The binder covers one edge of the β-sheet of a ubiquitin-like domain-containing protein from Pentapetalae, along with the adjoining sheet face. The edge offers free backbone groups for strand pairing, while the face carries aromatic side chains bordered by charged ones.

Target sequence: MAMYIRVKRSKTTYFIHCDPTETILDIKQKLHALIDQPINDQRLILVGTGDVLEDSKTLADQKVENDAVLALTLRKDDNQFEDVNIVRPNDFYQSRDADAGNW

Starting binder, a 70-residue miniprotein: SYYPAVEVTLEQMLAALAPEGERFARWLREEVAEMREGDVIAVESDDYLGVVTKRPGEPPRFFLRRRKPQ

All structures and outcomes here are model predictions, and none has been tested experimentally.

In the starting design, the binder's first strand lies along the target's edge strand, with Val40 and Ala42 making backbone hydrogen bonds to the stretch from target Lys11 to Phe15. The binder's second helix crosses the sheet face, presenting Phe24, Trp27 and Glu31. This design is the current lead as the series begins.

## Round 1: E31N

Glu31, on the binder's second helix, forms salt bridges with target Arg6, Lys8 and Arg88 and rests against Phe15. E31N substitutes a shorter, neutral amide. Against the current lead, predicted binding is worse, and Glu31 stays. The variant cannot be placed reliably on the target, plausibly because asparagine has neither the charge nor the reach to engage that basic cluster.

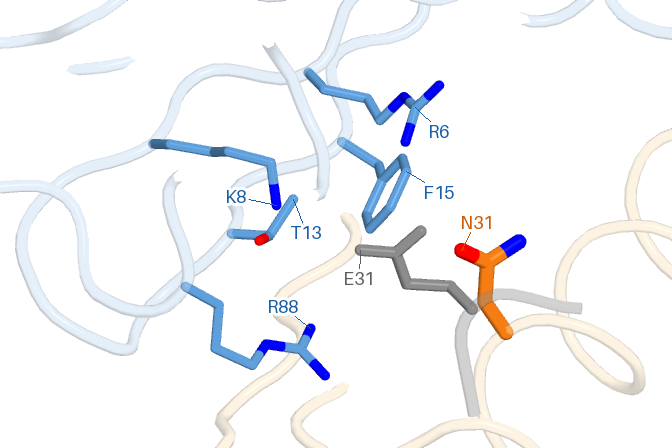
E31N, with the old side chain in gray, the new one in orange, and target Arg6, Lys8, Thr13, Phe15 and Arg88 in blue. The close-ups each come from a single predicted structure, whose polar contacts are dashed; the text goes by what most predictions agree on, which may be fewer bonds.

## Round 2: G38Y

G38Y puts an aromatic ring at the start of the binder's first strand, where Gly38 only grazes target Lys11. Think of it as neutral for predicted binding, so it is not kept. The tyrosine also just grazes Lys11, suggesting that the ring finds little to bury. Elsewhere, binder Leu17 gains a backbone hydrogen bond to target Tyr4 and binder Asp39 a salt bridge to Lys11, without evident benefit.

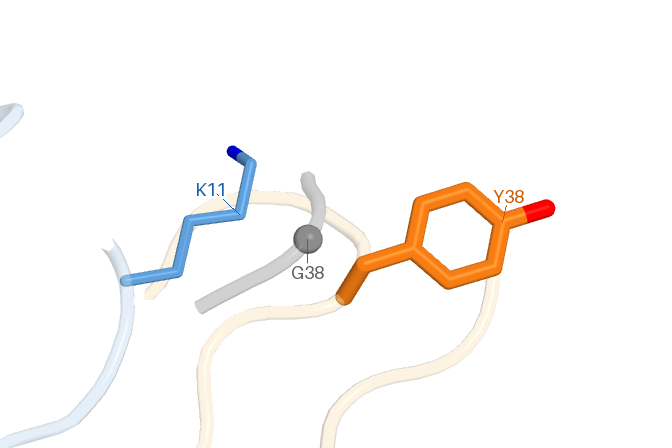
G38Y beside target Lys11.

## Round 3: L28A

Leu28, on the binder's second helix, makes glancing contact with target Phe15, and L28A trims it to a methyl group. In this variant the modelled interaction is essentially preserved, and the lead is unchanged. Alanine brushes Phe15 much as leucine does, so the extra carbons seem to contribute little in this pose.

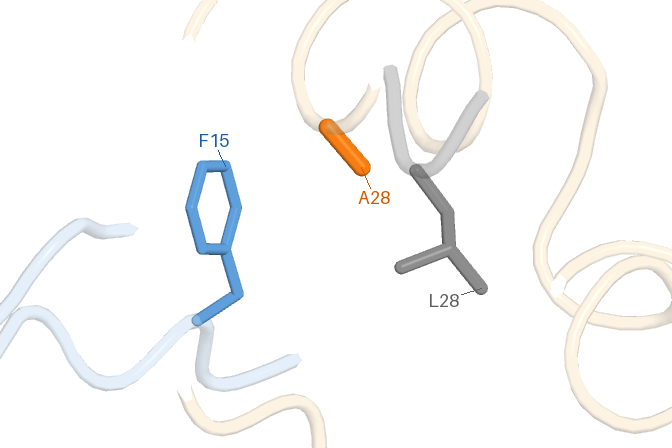
L28A with target Phe15.

## Round 4: R36F

Binder Arg36 sits in the loop before the first strand and has no persistent target contact. R36F makes it aromatic and uncharged. Predicted binding comes out level with the current lead, which keeps its arginine. The new ring lies against target Arg88, which also gains a salt bridge from binder Asp39, but these additions bring no clear advantage.

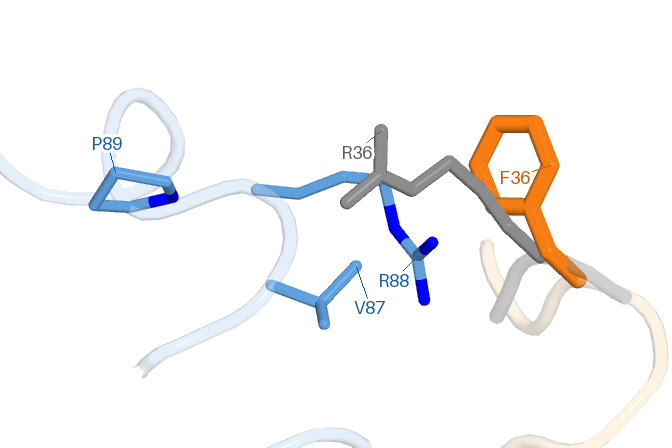
R36F with target Val87, Arg88 and Pro89.

## Round 5: A42G

Ala42, in the binder's paired strand, hydrogen-bonds to the backbone of target Thr13 and Phe15 and touches Tyr14. A42G removes its methyl group. This one is an upgrade to predicted binding and becomes the current lead.

Glycine keeps the backbone bonds and gives up the Tyr14 contact. The binder shifts, bringing its Glu44 against target Lys30 and its Leu49 against target Ala33. Glycine usually costs stability in a strand, but here the methyl may act as a spacer, whose removal lets the binder settle toward the target's helix.

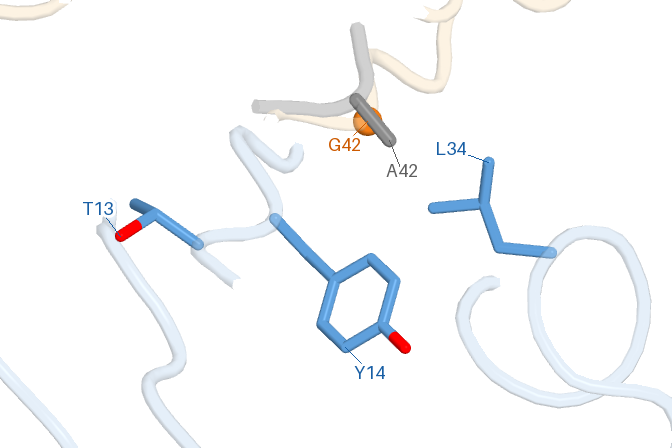
A42G with target Thr13, Tyr14 and Leu34.

## Round 6: I41M

Next door, binder Ile41 leans on target Phe15. I41M exchanges its β-branched side chain for a longer, flexible one. In this variant the predicted interaction is greatly weakened, so Ile41 remains. No dependable pose emerges. Isoleucine favors strand geometry and presents a compact surface to the ring, and methionine may lose both advantages despite being hydrophobic.

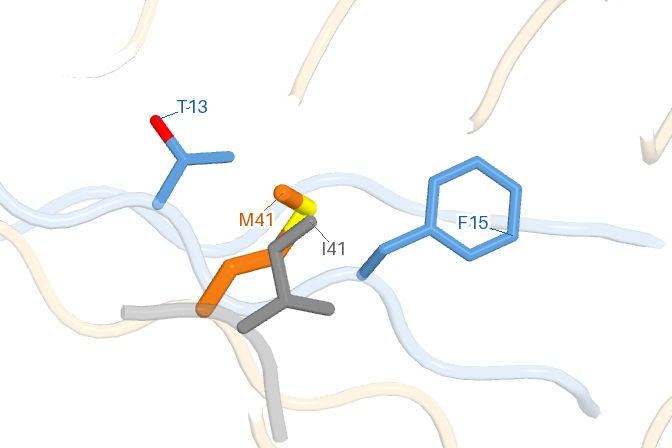
I41M with target Thr13 and Phe15.

## Round 7: L28E

L28E places a carboxylate where binder Leu28 skims target Phe15. Relative to the current lead, the prediction is about the same, and the mutation is not adopted. Glu28 makes no lasting target contact and the pose shifts: binder Phe24 and Trp27 leave target Phe15, and binder Glu44 leaves Lys30. Those losses do not explain the even result, though together with L28A it suggests a tolerant position.

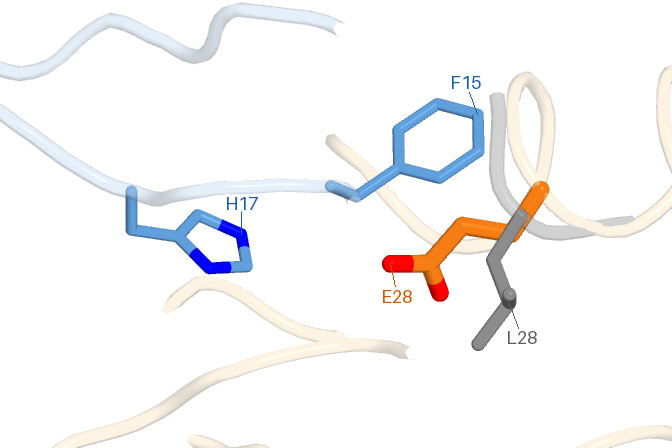
L28E with target Phe15 and His17.

## Round 8: E31G

In the current lead, binder Glu31 pairs with target Arg6 and Lys8 and touches Phe15. E31G deletes the side chain. Count it as a large downgrade to predicted binding, leaving the lead as it is. Gly31 has no stable hold on the target, and the binder moves. Both replacements here remove the carboxylate and both suffer, which points to the salt bridges, although glycine may also loosen the helix.

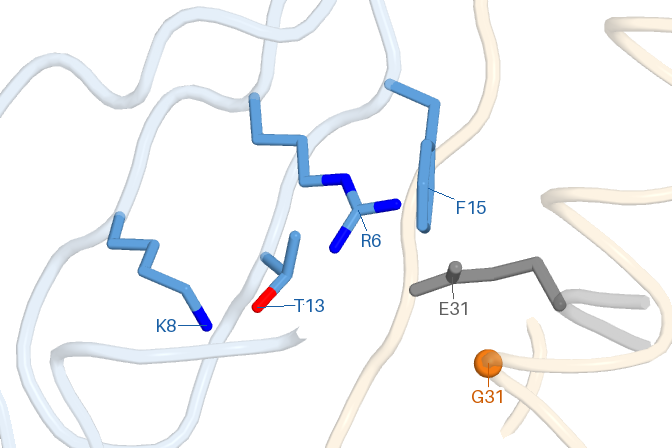
E31G with target Arg6, Lys8, Thr13 and Phe15.

## Round 9: R67E

Arg67 lies in a loop near the binder's C-terminus, without any regular partner on the target. R67E reverses its charge. The variant's computed interaction is much weaker, and it is dropped. Its placement on the target is uncertain, and direct contacts offer no explanation. An effect on the binder's own fold or overall charge is possible.

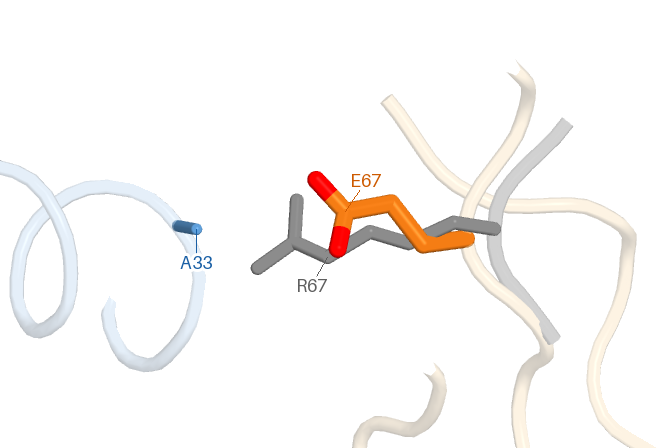
R67E with target Ala33.

## Round 10: D39P

Asp39, early in the binder's first strand, lightly touches target Lys11. D39P introduces a proline there. Set against the current lead, it is predicted to bind far worse and is discarded. The model finds no trustworthy binding mode. Proline removes the negative charge and constrains the backbone just before the paired segment, and either change could be responsible.

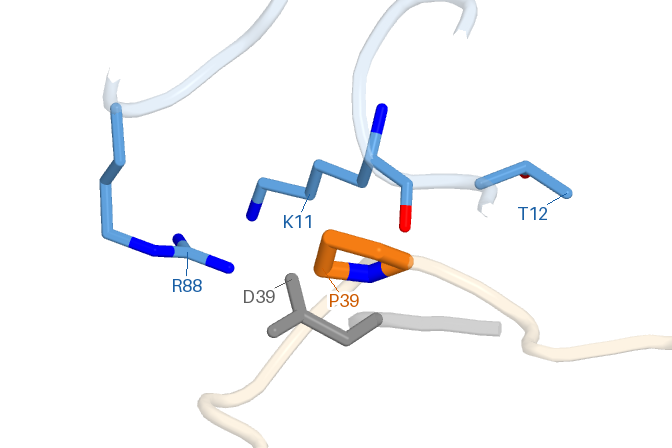
The D39P variant laid onto the earlier design's pose, with target Lys11, Thr12 and Arg88.

## Round 11: E20M

Glu20, on the binder's first helix, touches target Tyr4 in the starting design but has no consistent contact in the current lead. E20M makes it nonpolar. Think of this as a gain in predicted binding; it joins A42G in the lead.

Met20 lies against target His17, and binder Trp27 picks up a contact with target Arg6. A flexible thioether can fit against an imidazole ring with a much smaller desolvation cost than a carboxylate, which probably suits this end of the interface.

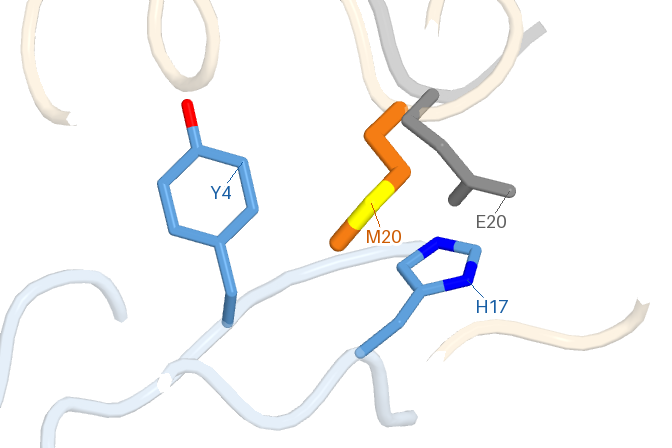
E20M with target Tyr4 and His17.

## Round 12: S45N

Binder Ser45, in the loop after the first strand, is just within reach of target His17. S45N enlarges it to an amide. In this variant the modelled interaction is weakened, and serine is retained. Asn45 actually makes fuller contact with His17, so lost contact is not the explanation. Partly burying an amide may cost more than it returns.

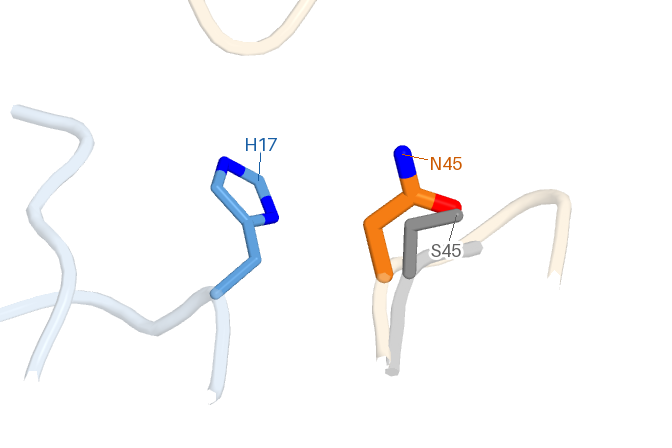
S45N beside target His17.

## Round 13: R36A

R36A shortens binder Arg36, which still has no sustained target contact. Compared with the current lead, predicted binding is worse, so Arg36 stays. Alanine finds no partner either, and binder Trp27 loses its contact with target Arg6. Since phenylalanine is tolerated here in the starting design, bulk may matter more than charge, perhaps by supporting the loop.

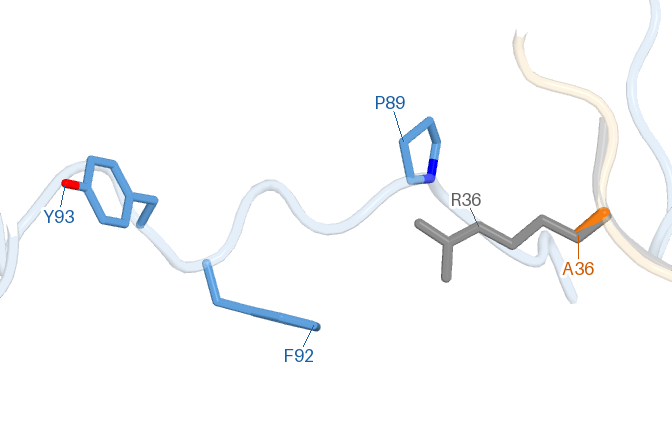
R36A with target Pro89, Phe92 and Tyr93.

## Round 14: D39N

D39N keeps the shape of binder Asp39, at the fringe of target Lys11, while removing its charge. It amounts to a severe downgrade in predicted binding and is not carried forward. Asn39 still grazes Lys11, but the backbone hydrogen bond from binder Glu37 to that lysine disappears. Asparagine and proline both lack the carboxylate, which may help position this segment near target Lys11 and Arg88.

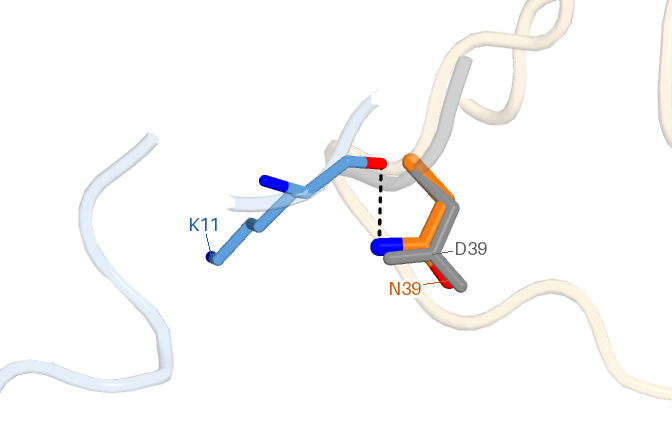
D39N beside target Lys11.

## Round 15: R36Y

R36Y puts a phenol ring in place of binder Arg36, which lacks a steady target partner in the current lead. The predicted interaction is preserved, and the lead stands. Tyr36 forms no lasting contact either. With both aromatics tolerated and alanine disfavored, an indirect role for a large side chain remains a reasonable reading.

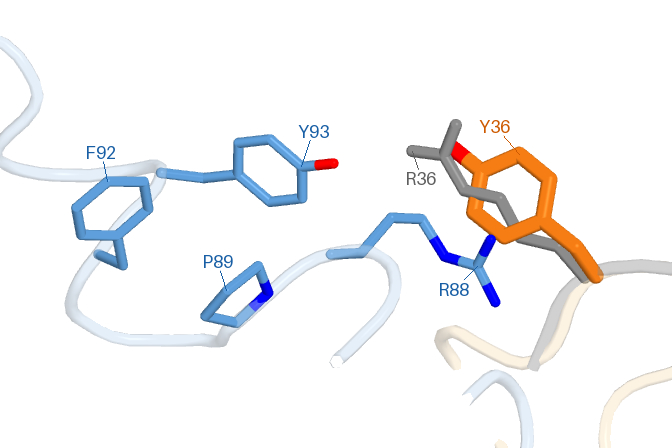
R36Y with target Arg88, Pro89, Phe92 and Tyr93.

## Round 16: W27R

Trp27, on the binder's second helix, lies against target Arg6, Phe15 and Asp67 and hydrogen-bonds to Asp67. W27R replaces the indole with a long, positively charged side chain. Against the current lead, predicted binding is far better, and this variant takes over.

Arg27 keeps the contacts with Arg6 and Phe15 and forms a salt bridge with Asp67. Binder Leu28 now settles onto target Phe15, while binder Leu49 leaves Ala33. The new ion pair, perhaps helped by closer seating of the helix, appears to outweigh the repulsion expected from nearby target Arg6.

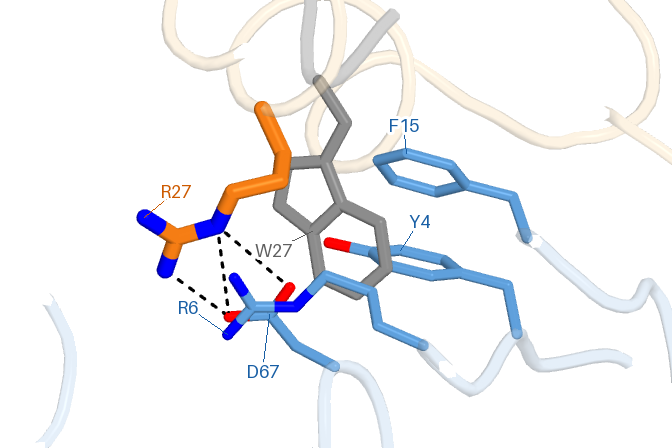
W27R with target Tyr4, Arg6, Phe15 and Asp67.

## What the target asks of a binder

The best design of the series is E20M/W27R/A42G, predicted to bind far better than the start and with a confidently modelled interface.

Its sequence: SYYPAVEVTLEQMLAALAPMGERFARRLREEVAEMREGDVIGVESDDYLGVVTKRPGEPPRFFLRRRKPQ

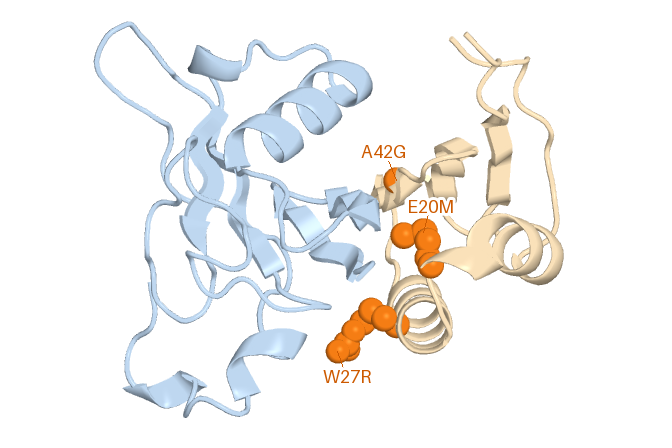
The whole final complex, with the target in pale blue, the binder in pale orange and the side chains that differ from the start as orange spheres.

The predictions favor a binder that extends the target's sheet, with binder Val40, Gly42 and Glu44 pairing along the backbone from target Lys11 to His17. Glycine is preferred to alanine at position 42, and β-branched isoleucine to methionine at 41. Target Phe15 is the hydrophobic center, surrounded by binder Phe24, Arg27, Leu28, Glu31, Ile41 and Val43, while a methionine at binder position 20 covers target His17.

Around that center, the models favor matched charges: binder Arg27, alongside Arg23, facing target Asp67; binder Glu31 facing target Arg6 and Lys8; and binder Asp39, which pairs with target Arg88 in the final complex. Binder positions 28 and 38 accept the substitutions tried on earlier leads, and position 36 seems to need only a large side chain.

The predictions argue against neutralizing binder Glu31 or Asp39, shrinking Arg36 to alanine, or replacing Ser45 with asparagine. They also disfavor reversing the charge of binder Arg67, even though it makes no steady contact with the target.